# Mutating a minibinder against a CoA-binding domain protein

The surface this binder covers on its target, a CoA-binding domain-containing protein, is made mostly of loops and short stretches of helix. Aliphatic and aromatic side chains lie there among charged groups and exposed backbone.

Target sequence: MKKGAKVGNLKQKNIAIVGVSHRAEKYGYKIFRDMLSAGYNVKGISVRGGEVLGHTLFKSLKELGIVPDMVITIVPSQVTENIVDECRELGIKEIWMQPGSESAVAIQKAKNHGITVTANACIMIEKGMW

Starting sequence of the 88-residue binder: MSEEEEEEEEDDWLSPEGERRMAKQITIQMIEKLIEEYREAGESDKKIKALEKLLEIVEKGDLSKEFLQEVFDLVYRLQQEFKRRLAQ

Structure prediction before any mutation:
């Protein structure tokens, strides 16, 4: 059986997006909206919680109640550095740092924790949603 | 009215400048992807060179987020038109 691109495997994963926004012009909103529309299993983490597009948002990865297979960060690099620590604590094995969300520190920290890291690439473009 | 008040009301992790940087990197990636797709399909050199010029403008310019997003939308529409032509 042919292995497809990561897109096929990704739809079977529980994904958490850290940096979802309530404002439609922000990338945190656009990526959340479009991953939902494409049928991905995504949960959103936002600074203030609440609800976007009929989906409850959480204030932290701990509040999800599940351990996602992948975290996508759409946050400043210093926040991403803290999210990497949370991923290790929660047993999350993969992190995708959107362009502008990464740093050498965050990337190296994830590698040191044995977390698979992707950075410097937009997941929406790489997986063909944009 | 104040910058502090605006930041508190939005209360998003990414600042306006962070959003602009993300828009720039995403737009660059989209242009690069379309250039690659054009080359693989044997599209005209004129079209590829136009995209390469656009890429240079985006890479070197001090462009607003709004303008970067308009460039992204244009390139995305070109990509969709291209894919539609290939499917015929």
């Amino acid at each position: 059986m042919k292995k497809g691109a990561k897109v096929g495997n990704l739809k079977q994963k529980n994904i958490a997006i850290v940096g979802v926004s309530h404002r439609a012009e922000k990338y945190g909103y656009k990526i959340f909206r479009d991953m939902l529309s494409a049928g991905y299993n995504v949960k959103g983490i936002s600074v203030r919680g609440g609800e976007v597009l009929g989906h409850t948002l959480f204030k932290s990865l701990k509040e999800l109640g599940i351990v996602p297979d992948m975290v996508i960060t759409i946050v400043p690099s210093q926040v991403t550095e803290n999210i990497v620590d949370e991923c290790r604590e929660l047993g999350i094995k993969e992190i995708w740092m959107q362009p502008g969300s990464e740093s050498a520190v965050a990337i190296q920290k994830a590698k040191n924790h044995g977390i698979t890291v992707t950075a410097n690439a937009c997941i929406m473009i790489e997986k063909g949603m944009w | 009215m104040s910058e502090e008040e605006e930041e508190e009301e939005e209360d998003d992790w990414l600042s306006p400048e962070g959003e602009r940087r993300m828009a720039k990197q995403i737009t660059i990636q989209m242009i690069e992807k379309l250039i690659e797709e054009y080359r693989e399909a044997g599209e005209s050199d004129k079209k590829i060179k136009a995209l390469e010029k656009l890429l240079e403008i985006v890479e070197k310019g001090d462009l607003s987020k709004e303008f970067l997003q308009e460039v992204f939308d244009l390139v995305y529409r070109l990509q969709q038109e291209f894919k539609r032509r290939l499917a015929q």

All structures and outcomes here come from a structural model, so they are plausible predictions that no measurement has verified. Each candidate is built from and compared with the reference, the best design so far.

## M30Q and Q69L

What happens with M30Q in helix 2 and Q69L in helix 4?

Predicted binding is weaker, and the reference stands. The binder's Met30 rests against target Ile125 and Trp130, whereas glutamine only hydrogen-bonds to the Trp130 backbone. Position 69 merely grazes the target either way. Losing nonpolar cover over Ile125 may be the cost, but the mutations are not separated.

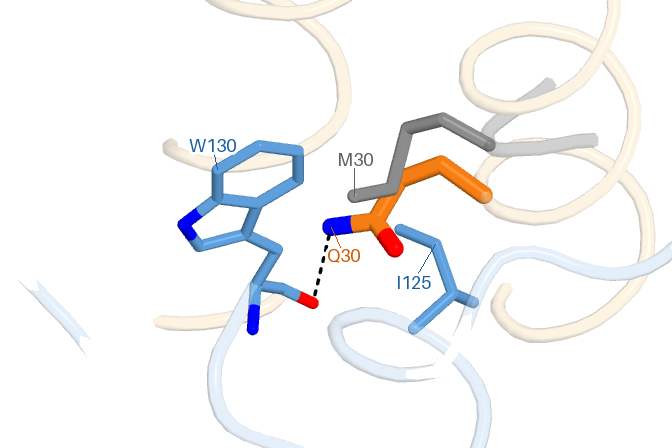
M30Q near target Ile125 and Trp130, with the old side chain gray, the new one orange and target residues blue. Here and below, any dashes link polar atoms that lie close in one sampled model; the text follows the consensus of the predictions, so the two can differ.

## K33M

How does K33M, further along helix 2, fare?

Predicted binding is about the same, so lysine stays. Its hydrogen bond to the backbone of target Ile125 gives way to methionine packing against that residue, which the binder's Phe72 now also reaches. The exchange seems even.

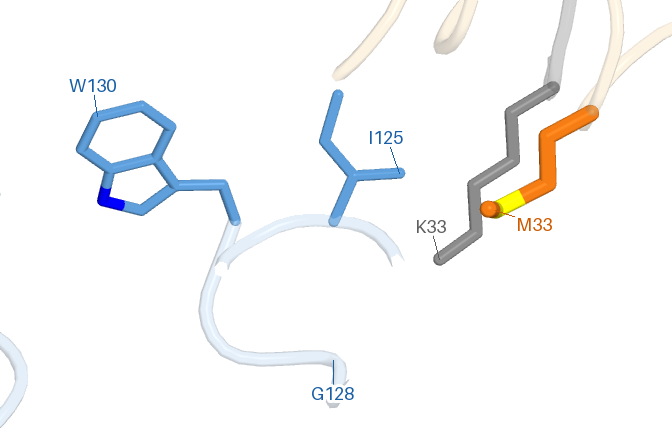
K33M near target Ile125, Gly128 and Trp130.

## M30L

What does M30L do?

It leaves predicted binding essentially unchanged and is not kept. Leucine holds on to target Ile125 but loses Trp130, while a few contacts form elsewhere. Methionine's reach to Trp130 appears dispensable.

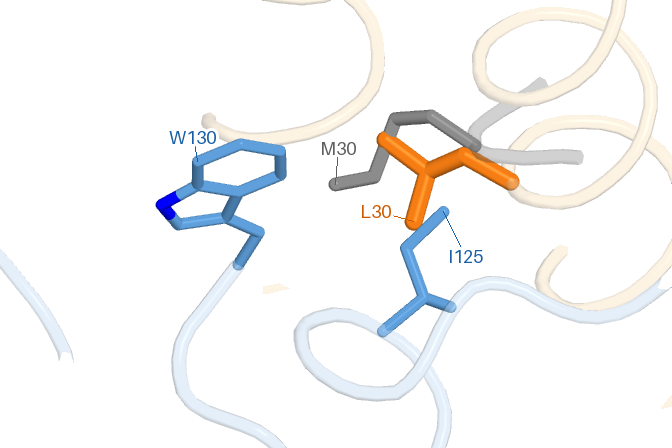
M30L near target Ile125 and Trp130.

## W13F and Y76V

What follows from W13F in the binder's loop with Y76V in helix 4?

Predicted binding holds level, and neither is adopted. Trp13 lies against target Gly19, Ser46, Val47 and Val75, while the smaller phenylalanine meets Gly19 and Ser21. Valine gives up Tyr76's contact with target Trp130. Neither original ring looks essential.

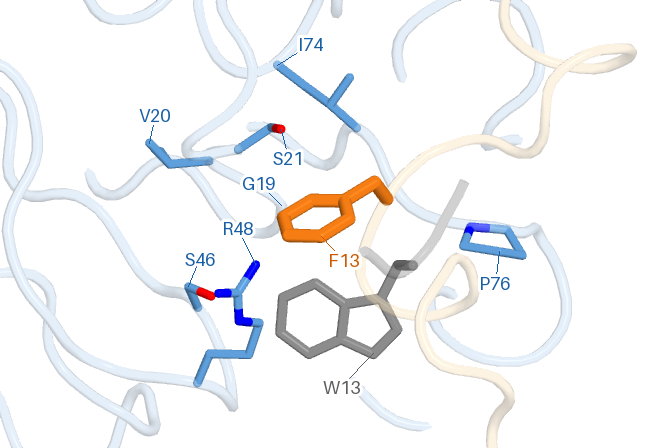
W13F with target Gly19, Val20, Ser21, Ser46, Arg48, Ile74 and Pro76.

## D11P

How does the loop take D11P?

Predicted binding is much as before, so aspartate remains. It only brushes target Val47, and proline makes no lasting contact, so little is at stake.

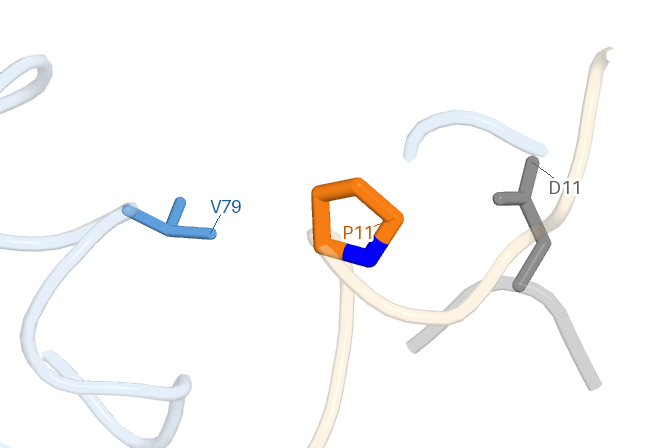
D11P near target Val79, with the old binder overlaid on the new pose.

## E19V

What is the effect of E19V in helix 2?

Predicted binding is far weaker, and the mutation is dropped. The binder's Glu19 lies along target Lys26 and hydrogen-bonds to the Tyr27 backbone. Valine, short and unable to form a side-chain hydrogen bond, does neither. The binder shifts, and its Lys65 loses the backbone of target Glu25, suggesting that Glu19 helps fix the pose.

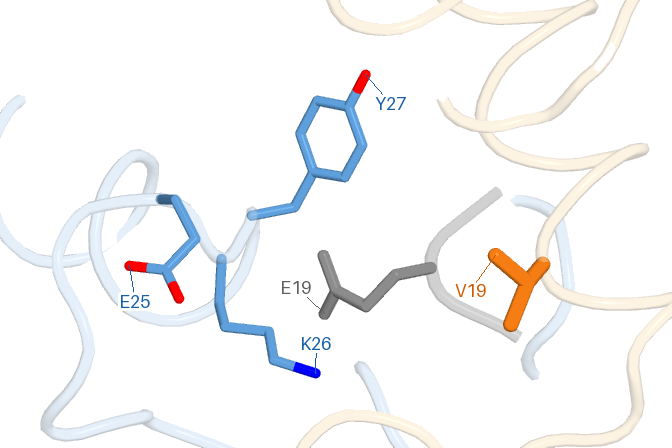
E19V near target Glu25, Lys26 and Tyr27.

## D12F

What comes of D12F in the loop?

Predicted binding is stronger, and this candidate becomes the reference. Aspartate scarcely reaches target Val47, but phenylalanine settles among Val18, Gly19, Ser46, Val47, Val75 and Val79. This valine-rich pocket probably suits a nonpolar ring much better than a charge. Nearby, the binder's Trp13 and Leu14 gain hydrogen bonds to target Val20 and Lys26, and its Glu10 pairs with target Arg48.

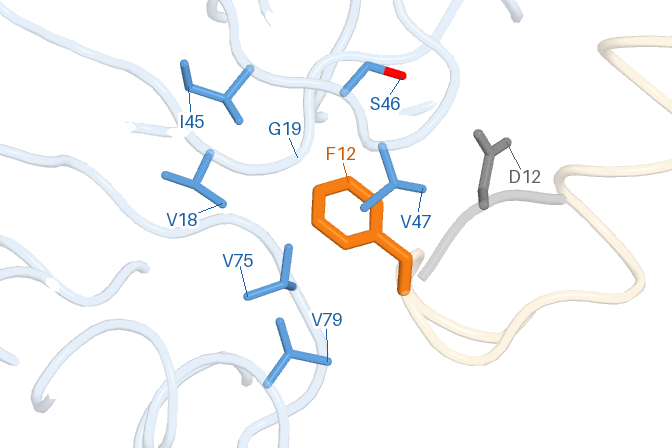
D12F with target Val18, Gly19, Ile45, Ser46, Val47, Val75 and Val79, the old binder overlaid on the new pose.

## A23T

How does helix 2 respond to A23T?

The model predicts weaker binding, so alanine stays. It sits against target Tyr27, to which threonine instead hydrogen-bonds. Meanwhile the binder's Glu8 and Glu10 lose salt bridges to target Arg23 and Arg48. The branched side chain may crowd a close fit, though the local contacts alone do not explain the loss.

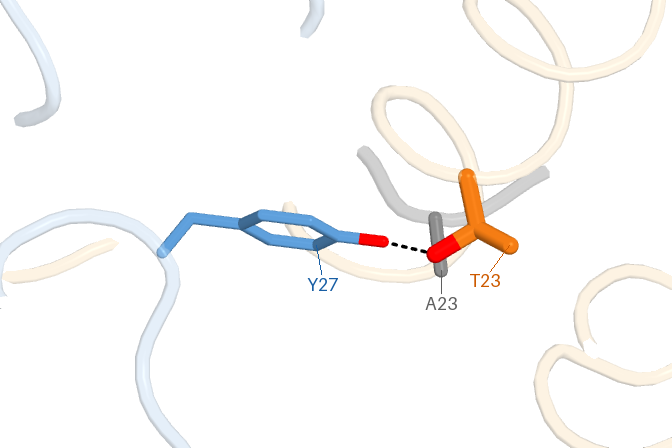
A23T beside target Tyr27.

## E7D and W13Y

What about E7D in helix 1 together with W13Y?

Predicted binding barely moves, and the pair is set aside. The shorter aspartate loses Glu7's hydrogen bonds to target Ser21 and His22. Tyrosine stays against target Val47 and Arg48, trading Trp13's bond to the Val20 backbone for bonds to Ser46 and the Arg48 backbone. Gains and losses may cancel.

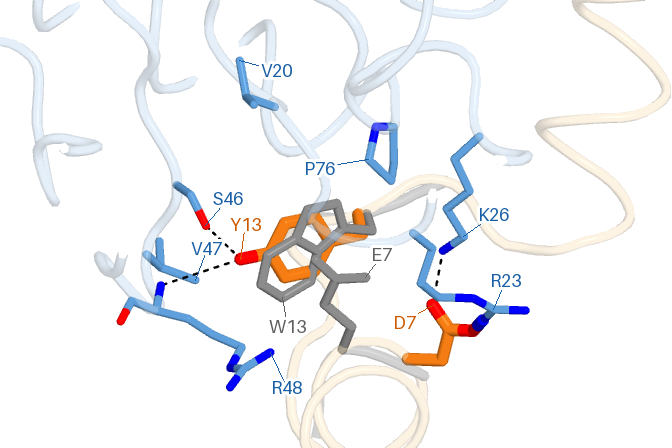
W13Y and E7D with target Val20, Arg23, Lys26, Ser46, Val47, Arg48 and Pro76.

## E6K and E10Y

What do E6K and E10Y, both in helix 1, do?

They make no real difference to predicted binding and are not retained. Both glutamates form salt bridges with target Arg48. Lysine puts a like charge beside that arginine, while tyrosine leans on target Val47. The bridges may be worth little, or the new packing may compensate.

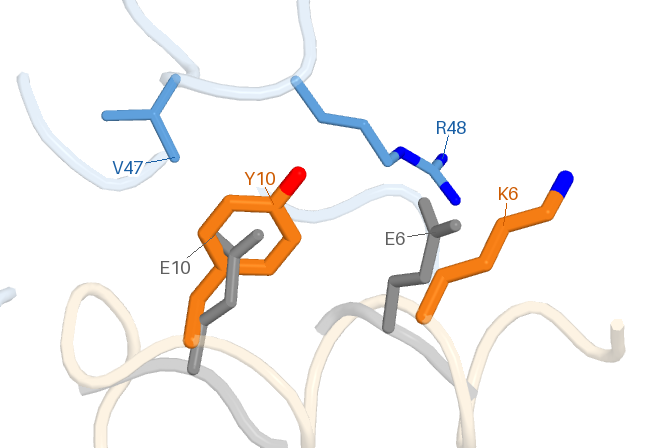
E10Y and E6K near target Val47 and Arg48.

## F72W

How does F72W in helix 4 turn out?

Binding is predicted to be weaker, so phenylalanine remains. It touches target Ile125 and Trp130, whereas tryptophan meets only Trp130. The bulkier ring may fit this space poorly.

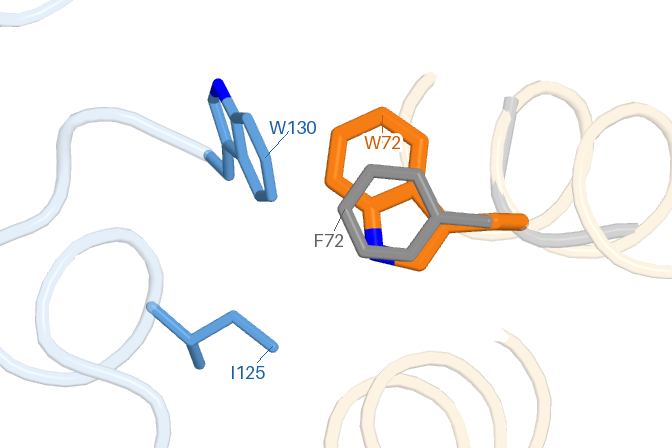
F72W near target Ile125 and Trp130.

## F12V and E19Y

What happens when F12V accompanies E19Y?

Predicted binding is far weaker, and both are discarded. Valine loses Phe12's hold on the target pocket around Val47 and Val75, and the pose shifts. Tyrosine preserves Glu19's contact with target Lys26 and its bond to the Tyr27 backbone. The emptied pocket is the likelier cause, although neither mutation is tested alone.

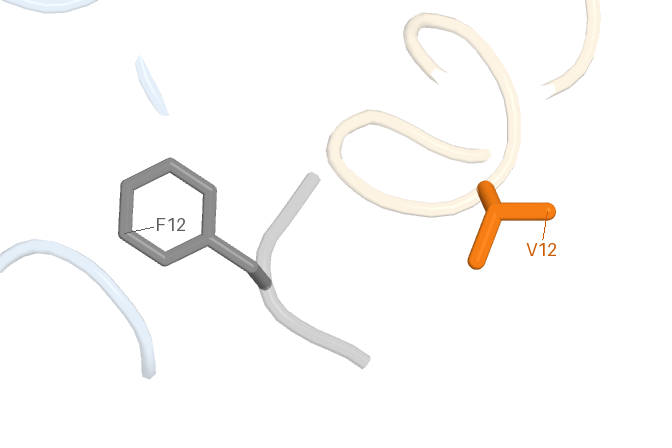
F12V, with the old binder overlaid on the new pose and no target residue close enough to draw.

## W13Y and R21Y

What results from W13Y with R21Y in helix 2?

Predicted binding is stronger, and both enter the reference. The binder's Arg21 has no stable contact, but tyrosine there lies against target Pro99 and Gly100, a surface well suited to a flat ring. Tyr13 leaves Trp13's partners, target Val20, Val47 and Arg48, to touch Ser21 and hydrogen-bond to Ser46. W13Y brought no predicted gain alongside E7D, which hints at Tyr21 without isolating it.

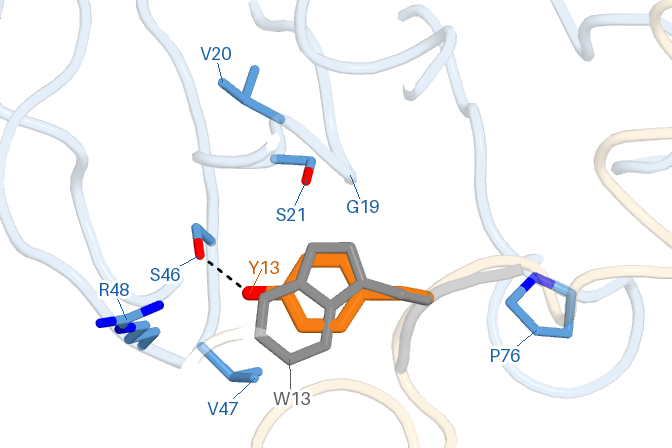
W13Y with target Gly19, Val20, Ser21, Ser46, Val47, Arg48 and Pro76.

## M30L and K65L

How does M30L fare with K65L in helix 4?

Predicted binding is comparable, and the reference is unchanged. Leu30 again keeps target Ile125 and loses Trp130. Leu65 cannot make lysine's hydrogen bond to the backbone of target Glu25, which appears to matter little.

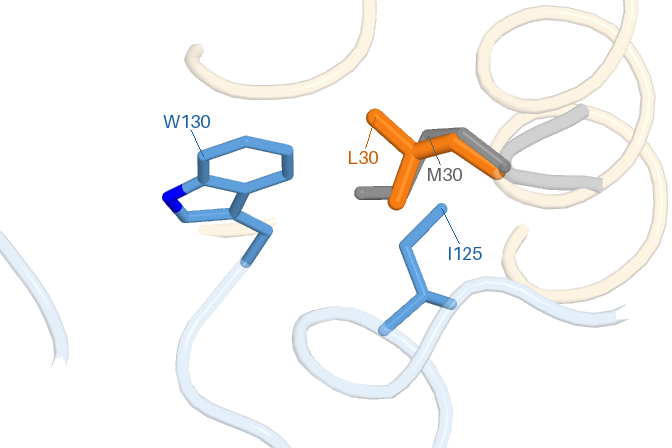
M30L beside target Ile125 and Trp130.

## M22Q

What does M22Q in helix 2 change?

Predicted binding stays about level, and methionine is retained. It touches target Tyr27, Ile74, Gln98 and Pro99, while glutamine keeps only Tyr27. New contacts may compensate: the binder's Ile26 reaches target Pro99, and its Glu19 forms a salt bridge with target Lys26.

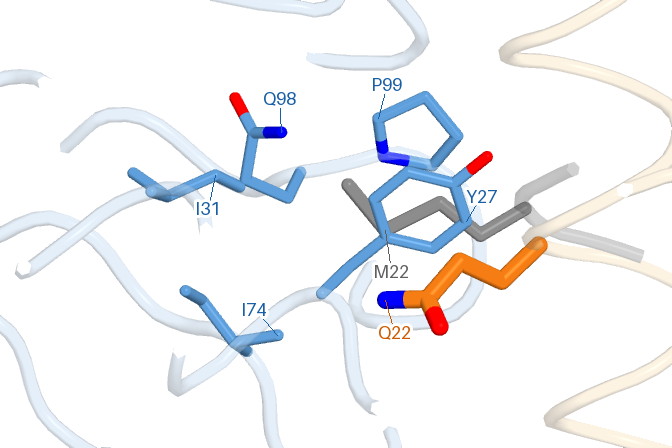
M22Q with target Tyr27, Ile31, Ile74, Gln98 and Pro99.

## M22Q and F72H

What if M22Q is paired with F72H?

Predicted binding is again similar, and neither is carried forward. Gln22 behaves as before. Histidine loses Phe72's contact with target Ile125 but keeps Trp130 and hydrogen-bonds to Tyr27. A compact ring thus seems acceptable even without Ile125.

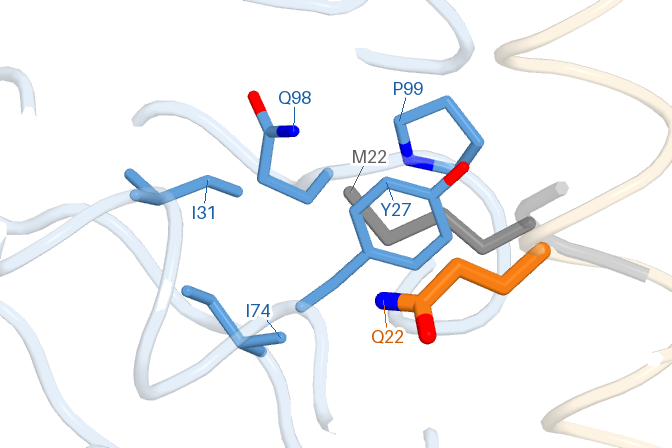
M22Q, from the paired candidate, with target Tyr27, Ile31, Ile74, Gln98 and Pro99.

## K33R

How does K33R compare?

Predicted binding is effectively the same, so lysine stays. Arginine exchanges lysine's packing and backbone hydrogen bond at target Ile125 for a salt bridge with Glu126, apparently another even trade.

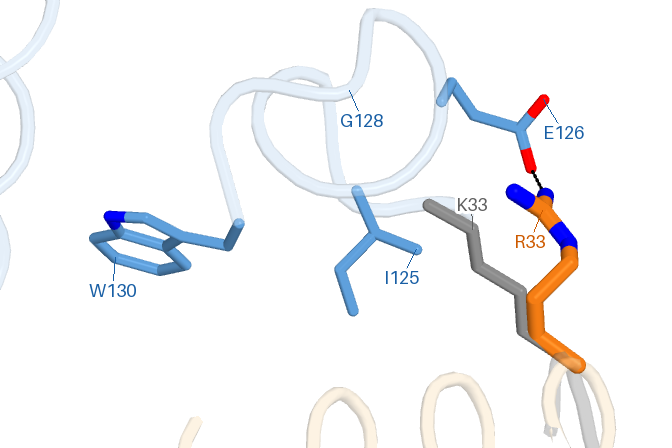
K33R near target Ile125, Glu126, Gly128 and Trp130.

## I26L

What is the effect of I26L in helix 2?

There is no appreciable change in predicted binding, and isoleucine remains. Leucine keeps its contacts with target Tyr27, Cys122 and Trp130 and adds Pro99 and Ile125. The binder's Met22 loses Pro99, however, so the packing may simply be redistributed.

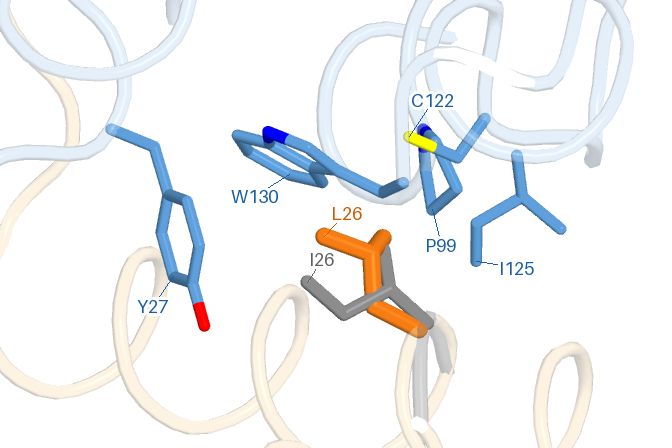
I26L with target Tyr27, Pro99, Cys122, Ile125 and Trp130.

## The final design

The best design carries D12F, W13Y and R21Y. Its predicted binding is far stronger than that of the start, and its interface is modelled with confidence.

Final sequence: MSEEEEEEEEDFYLSPEGERYMAKQITIQMIEKLIEEYREAGESDKKIKALEKLLEIVEKGDLSKEFLQEVFDLVYRLQQEFKRRLAQ

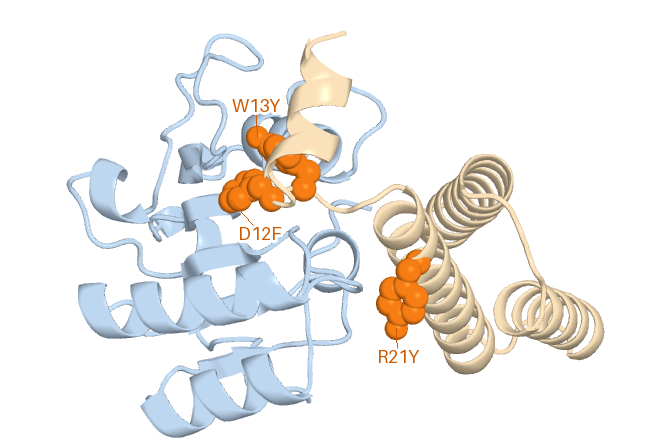
The final complex, with the target pale blue, the binder pale orange and the side chains that differ from the start as orange spheres.

## What this target wants

The predictions favor a large nonpolar ring at binder position 12, filling the pocket lined by target Val18, Val47, Val75 and Val79. At binder position 19, they favor a side chain such as glutamate that reaches along target Lys26 and hydrogen-bonds to the Tyr27 backbone. Tyrosines at binder positions 13 and 21 are favored as a pair, near target Ser46 and Pro99 respectively.

Around target Tyr27, Ile125 and Trp130, the model prefers a small side chain at binder position 23 and a compact ring at 72, and accepts either aliphatic residue tried at 26 and at 30. Binder positions 22 and 33 are more tolerant, as are the helix 1 glutamates tested.

The predictions argue against valine at binder position 19, threonine at 23 and tryptophan at 72. Valine at 12 and glutamine at 30 are also suspect, though each appears only alongside another mutation.